# Designing a minibinder for a HicB-like antitoxin domain

The target is a HicB-like antitoxin domain-containing protein from the Terrabacteria group.

Target sequence: MQKITSNLPLSYYMELKYQIILIPDPSGGYVATIEELPGCLSQGDSIEEALDNIAEAKELWLECTYENKQEIELPRTSGNFERYIIRYI

Starting binder: SAIYRLYAMDGGDGEFMLKLTIRFAKKAKNKRKLIREWIKVFEEGLGIEVSEEEKEELIEYVLSQ

Structure prediction before any mutation:
């Protein structure tokens, strides 16, 4: 079971640590995504900008999903892990 | 059309995801690239196939919102 049904507050999900996937764009910059949160995407001209933008995107994603009473998948990673990884496609 | 199919999907998952993408696109610097990446996630996550023609329709729809 990869998801939970919960009456936990939004703040519980806001504090969860999800690993960020950065995908370099051939035209420059990065797309950032979070695999557990489908459709949670951002972009930036640099790694730092993409990371800043995905943090904001995560908040919006969680708020909208929570308000719509949809299930929120917990982070698949546990223990120590890199905040982000770079994935080449 | 791909837009109609998204609105008609069971449980409203397609409609919700489309509305979420519209919100994200408003903040994006390169909106078309972001929407294309979203479409890839959408195809995989919802199990639909979106033709290149339908991708342009979706992009134009999102940009018009």
């Amino acid at each position: 079971m990869q998801k939970i049904t919960s009456n936990l507050p939004l703040s519980y999900y806001m504090e969860l640590k999800y690993q960020i996937i950065l995908i370099p764009d051939p035209s420059g910059g990065y797309v950032a995504t979070i695999e557990e949160l489908p459709g949670c995407l951002s972009q930036g001209d640099s790694i730092e900008e993409a990371l800043d933008n995905i943090a904001e995107a995560k908040e919006l994603w969680l708020e909208c999903t929570y308000e719509n009473k949809q299930e929120i998948e917990l982070p698949r990673t546990s223990g120590n892990f890199e905040r982000y990884i770079i994935r080449y496609i | 059309s791909a837009i109609y199919r998204l609105y008609a999907m069971d449980g409203g998952d397609g409609e919700f995801m489309l509305k979420l993408t519209i919100r994200f696109a408003k903040k994006a610097k390169n909106k078309r690239k972001l929407i294309r990446e979203w479409i890839k996630v959408f195809e995989e996550g919802l199990g639909i196939e979106v033709s290149e023609e339908e991708k342009e329709e979706l992009i134009e729809y999102v940009l018009s919102q």

All structures and effects described here come from computation, and none is measured in an experiment.

## The binder's central helices and their connecting loop

Does M17L, in the binder's second helix, improve the fit with the target? The starting design, our first parent, has no reliable placement on the target, so M17 has no known partner. No, predicted binding is about the same. The variant is also unplaced, and the parent stays.

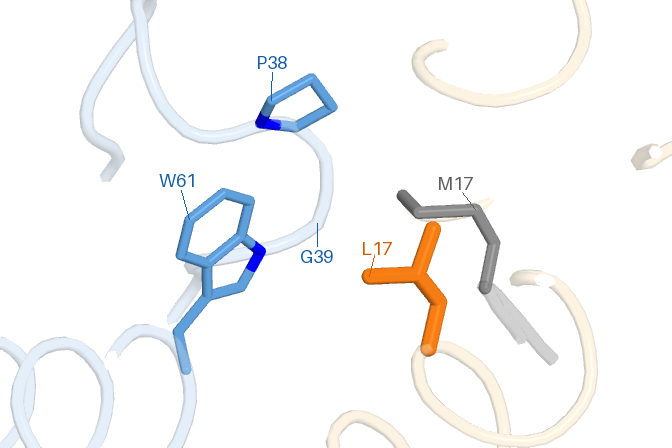
M17L near target P38, G39 and W61, with the old side chain gray, the new one orange and the target's residues blue. These views use one predicted model apiece and draw its polar contacts as dashes; the discussion ignores those that don't recur across predictions.

Which direction does binding move with F16H, M17E and R23W, all at second-helix positions without defined contacts? Downward, by prediction. The mutations make two hydrophobic positions polar and trade a positive charge for a large ring, but no dependable complex shows which matters.

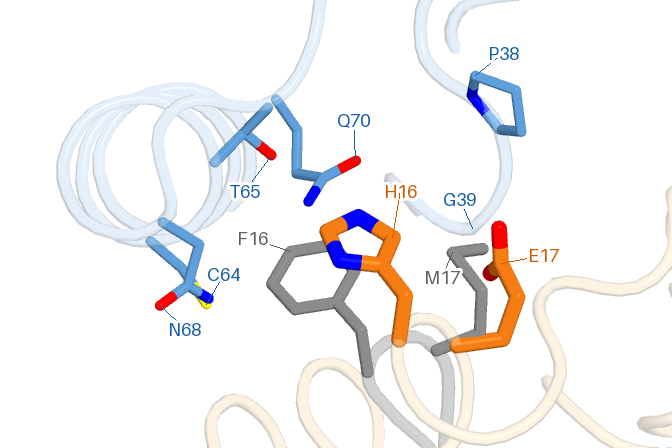
F16H and M17E near target P38, G39, C64 and T65.

If we make E37Y in the third helix, where the glutamate has no assigned partner, do we lose affinity? No, predicted affinity holds about level. An aromatic ring in place of the acid leaves the placement uncertain, and the mutation is not kept.

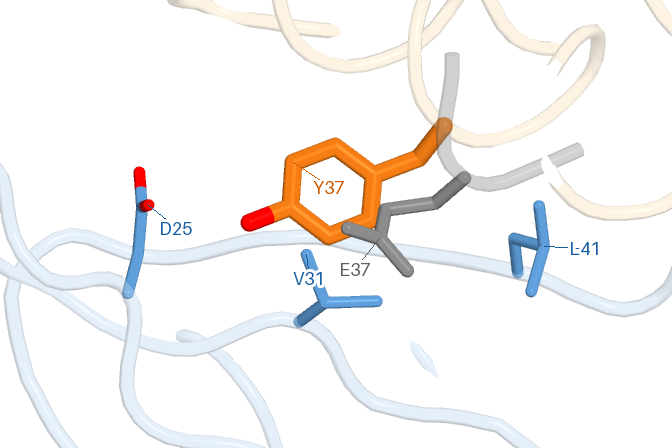
E37Y near target D25, V31 and L41.

Do F16D and R23K in the second helix, with K29E in the following loop, improve complementarity? None of the old residues has an established contact. No, modelled binding worsens. The variant is more negatively charged, which may suit this acidic target poorly, though there is no settled structure to support that.

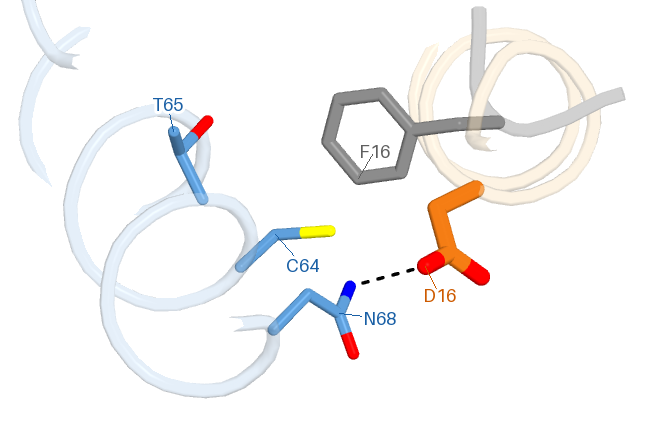
F16D near target C64, T65 and N68.

Which way does binding move with F16K, M17A and K29R, again at positions without known partners? Nowhere; the prediction stays roughly flat. Two hydrophobic side chains go at no evident cost, but that says little when neither design has a defined binding site.

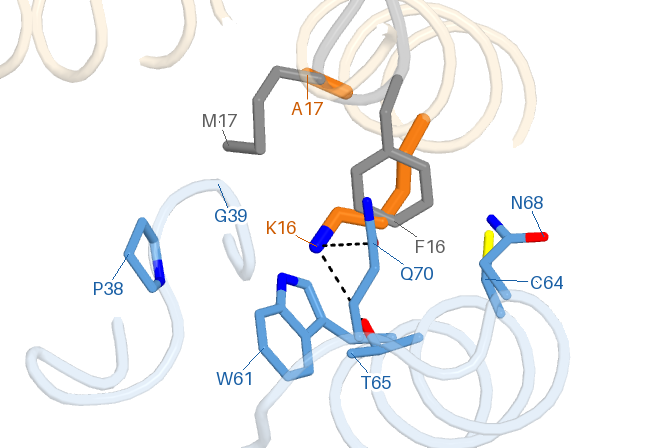
F16K and M17A near target G39, W61, C64 and T65.

If we combine F16Y and R23K with K40E in the third helix, none with an assigned contact, does affinity suffer? Yes, predicted affinity falls. This variant also adds negative charge, but it remains unplaced, so the cause is unresolved.

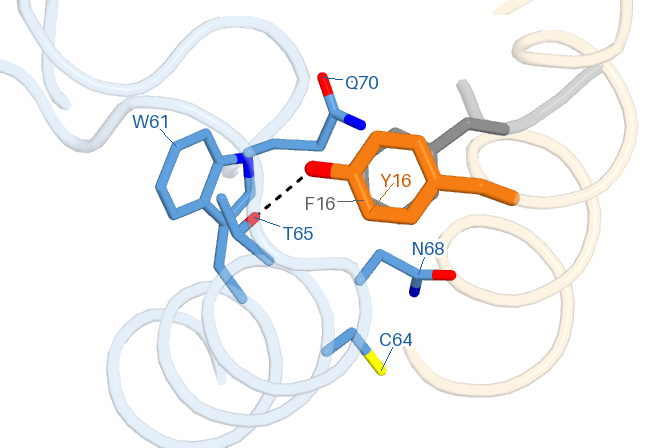
F16Y near target W61, C64 and T65.

Does L20I, at another second-helix position without a known partner, improve the fit? No, computed binding is essentially unchanged. Moving the side chain's branch point yields no trustworthy complex, and the starting design is still the parent.

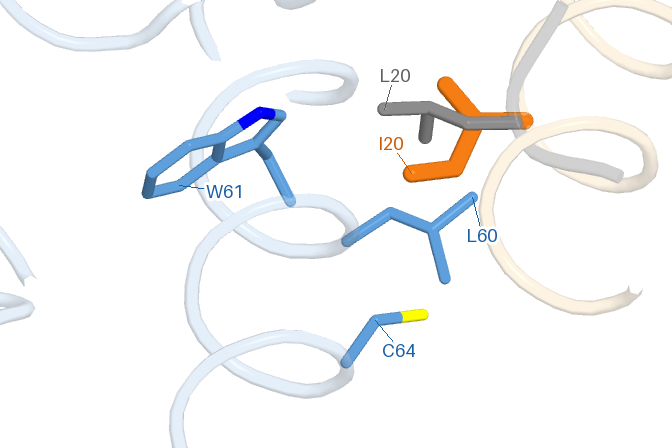
L20I near target L60, W61 and C64, with the old binder laid onto the new pose.

Which direction does binding move with A28M in the loop and W38Y and V41W in the third helix, all without defined contacts? Upward, by prediction, and this variant becomes the parent. The binder now has a credible position on the target. Its M28 rests against target N53, and its W41 covers target P38, G39 and L41. Its Y38 lies against target L41 and hydrogen-bonds to the backbone of target G39 and L41.

Glycine leaves backbone exposed, so this patch plausibly suits a broad ring beside a hydrogen-bonding hydroxyl. The three mutations arrive together, however, and none can take the credit alone.

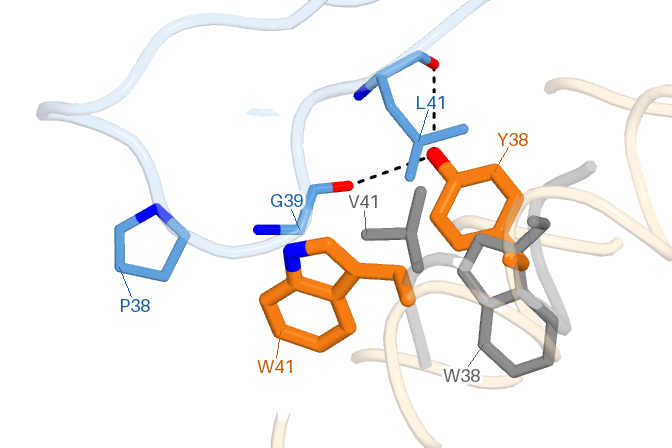
V41W and W38Y near target P38, G39 and L41, with the old binder laid onto the new pose.

## The second helix and the target's helical face

If we make K27F, replacing a second-helix lysine that lies against target E56 and forms a salt bridge with it, do we lose affinity? Yes, predicted affinity falls, and the placement becomes uncertain again. Phenylalanine cannot pair with a carboxylate, so the lost charge or the added bulk is a likely cause.

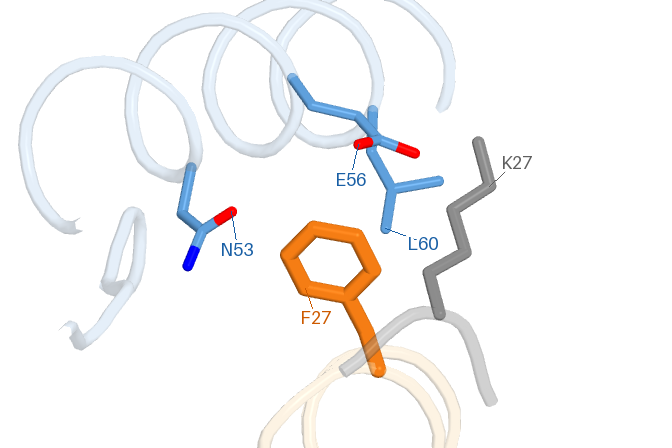
K27F near target N53, E56 and L60.

Do F16L, R23A and N30Y improve complementarity? In the parent, F16 touches target C64 and T65, R23 touches target C64 and pairs with target E63, and the loop's N30 hydrogen-bonds to target D45. No, modelled binding worsens. The variant has no reliable placement, perhaps because three points of attachment are disturbed at once.

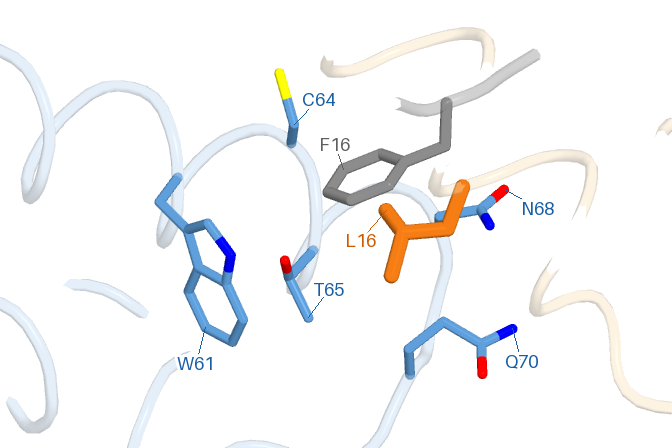
F16L near target W61, C64 and T65.

Which way does binding move with F24I, where the second-helix phenylalanine touches target S42, N53, E56, A57 and L60? Sharply upward, by prediction, giving a new parent. The binder's I24 touches only target A57 and L60, and its K33 comes to rest against target Q43. Binder K29 and N30 lose their links to target D45, and K33 loses its salt bridge to target D25.

With more contacts lost than gained, the contacts alone do not explain the improvement. One inference is that the ring crowds a partly polar site, while isoleucine fits the hydrophobic portion and lets the binder sit better.

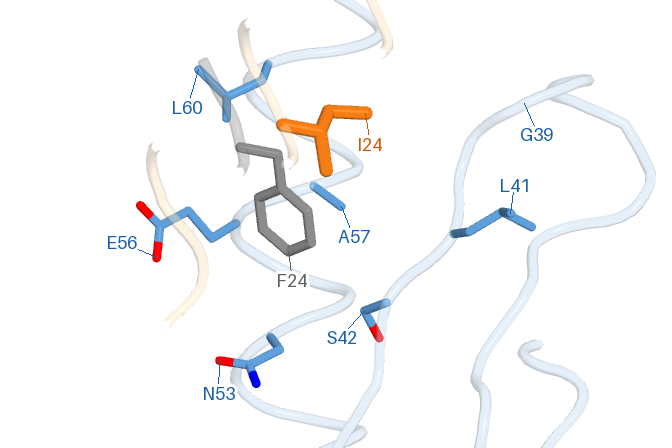
F24I near target S42, N53, E56, A57 and L60.

If we make R23L, I24M and M28F, do we lose affinity? The parent's R23 forms salt bridges with target E63 and E67, I24 meets target A57 and L60, and M28 meets target N53 and E56. Yes, computed affinity drops, so the parent stays. The new M24 and F28 keep the same partners, while L23 gives up both salt bridges and touches target L60. The lost charge pairing is the most visible suspect, although the other shapes may also fit less well.

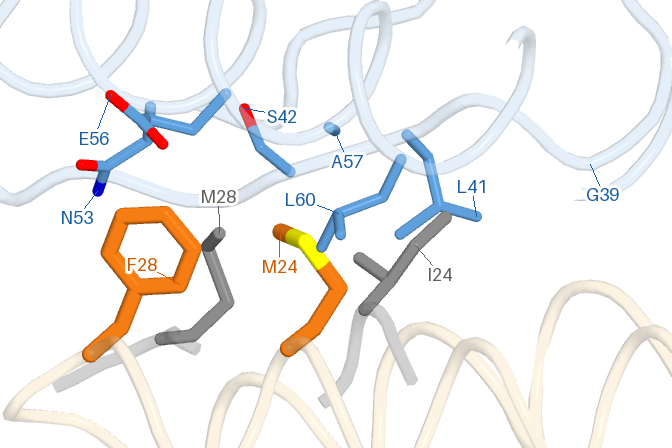
I24M and M28F near target N53, E56, A57 and L60.

## The third helix and its surroundings

Does L34E, replacing a third-helix leucine that lies against target L41 and S42, improve complementarity? Yes, predicted binding improves, and the mutation is carried forward. The binder's E34 stays against target S42 and hydrogen-bonds to both S42 and Q43. Binder K33 regains its salt bridge to target D25, and binder E37 now touches target Q43. This stretch of target strand offers polar groups that leucine cannot satisfy, which probably explains the gain.

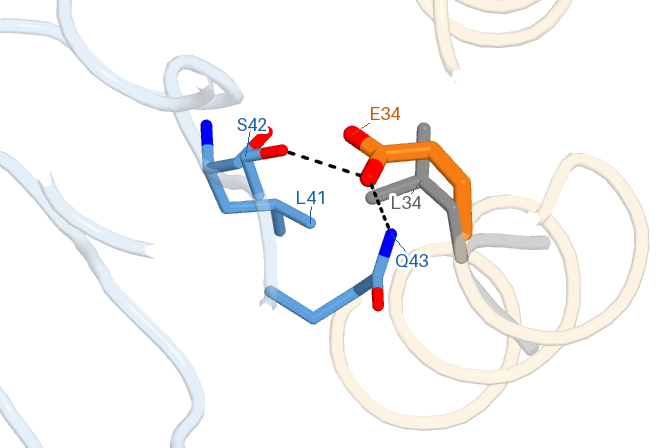
L34E near target L41, S42 and Q43.

Which direction does binding move with I48L, in the loop after the third helix, where isoleucine makes no lasting target contact? Nowhere; the prediction stays about flat. Leucine makes no lasting contact either, as expected for a conservative swap away from the interface, and it is not kept.

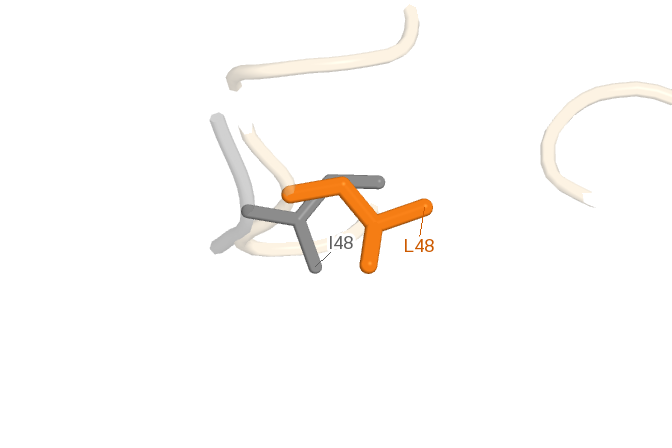
I48L, with no target residue close enough to be drawn.

If we make K19N, K40A and L58I, in the second, third and fourth helices, does affinity suffer? Only K40 reaches the target, just grazing D25. No, predicted affinity is roughly maintained, and the parent stays. None of the new residues holds a contact. Binder K33 loses its salt bridge to target D25, which suggests that this particular pairing is dispensable.

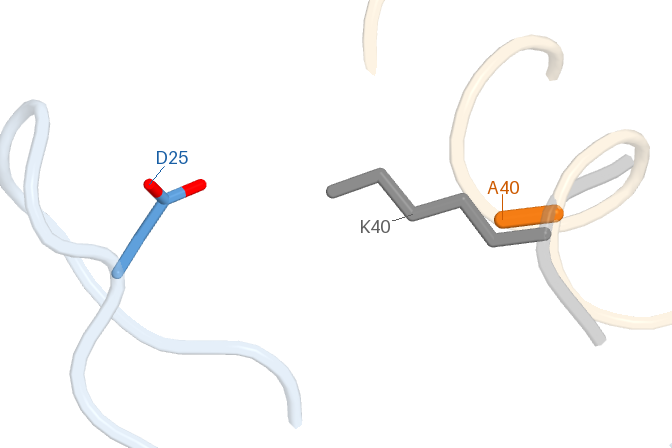
K40A near target D25.

Does K33M improve the fit, given that this third-helix lysine pairs with target D25 and lies against target Q43? No, modelled binding worsens greatly. The binder's M33 only brushes target D25 and V31. Since the previous variant tolerates losing the D25 bridge, that bond alone is an unlikely explanation. The loss of the Q43 contact, together with a positive charge near an acidic surface, may be what matters.

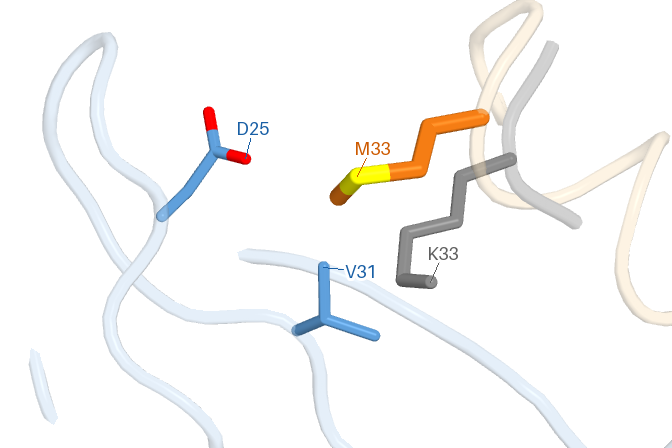
K33M near target D25 and V31, with the old binder laid onto the new pose.

Which way does binding move with Y7K, D13I and E37V? In the first helix, Y7 has no steady contact, and in the second, D13 grazes target Q70. E37 touches target V31 and Q43, with its negative charge close to target D25. Upward, by prediction, and all three mutations are kept.

Neither K7 nor I13 holds a target contact, while V37 meets target V31, L41 and Q43. Binder K33 switches its salt bridge from target D25 to D45, M17 reaches target G39, L20 moves from target C64 to L60, and F16 leaves target N68. Valine plausibly relieves charge repulsion and suits the hydrophobic patch, but no variant isolates it. E37Y also removes the charge and shows no gain, though in a parent with no settled placement.

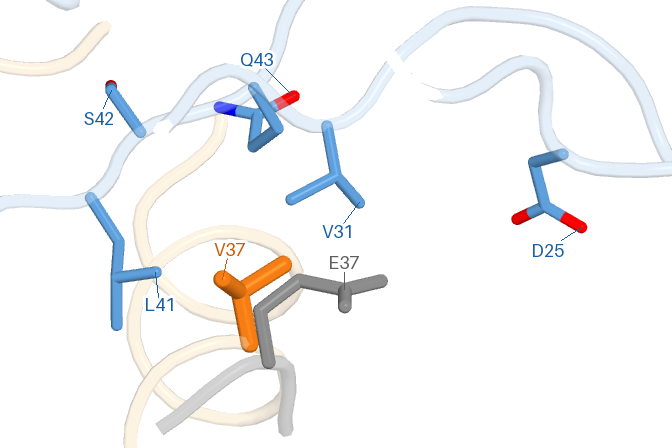
E37V near target D25, V31, L41 and Q43.

## The whole interface

This last variant is the best overall, with a confidently modelled interface and far better predicted binding than the start. It carries Y7K, D13I, F24I, A28M, L34E, E37V, W38Y and V41W.

Final binder: SAIYRLKAMDGGIGEFMLKLTIRIAKKMKNKRKEIRVYIKWFEEGLGIEVSEEEKEELIEYVLSQ

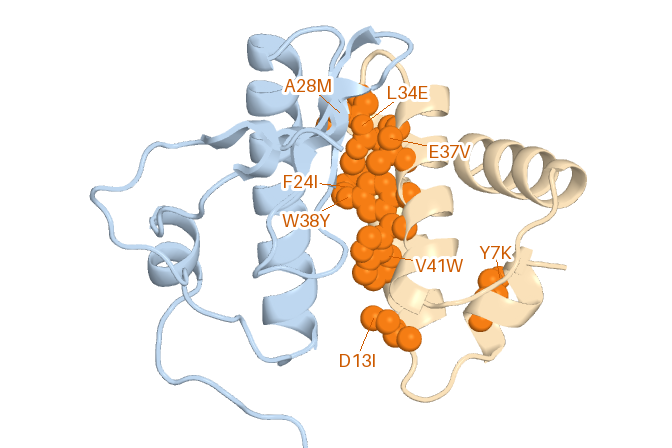
The final complex, with the target pale blue, the binder pale orange and the side chains that differ from the start as orange spheres.

What does this target want from a binder? Along its helical face, the predictions favor hydrophobic side chains with a positive charge alongside. Binder F16 lies against target C64 and T65, L20 against target L60 and W61, and R23 pairs with target E63, while M28 reaches target N53. The clearest preference is at binder position 24, where isoleucine does much better than phenylalanine against target A57 and L60.

Along the target's loop and strands, the predictions favor side chains matched to each patch. Binder W41 and Y38 cover the region around target G39 and L41, with the tyrosine bonding to backbone and M17 also touching G39. A small hydrophobic residue at binder position 37 fits target V31 and L41. These choices come from combined mutations, so the evidence is firmer for glutamate at position 34, bonding to target S42 and Q43, and for lysine at position 33, near target Q43, D25 and D45.

The predictions argue against a phenylalanine at binder position 24, leucine at 34, and hydrophobic replacements for K33 or K27, although the K27 salt bridge is not among the final contacts. More tentatively, they favor keeping R23 and avoiding an acid beside target D25.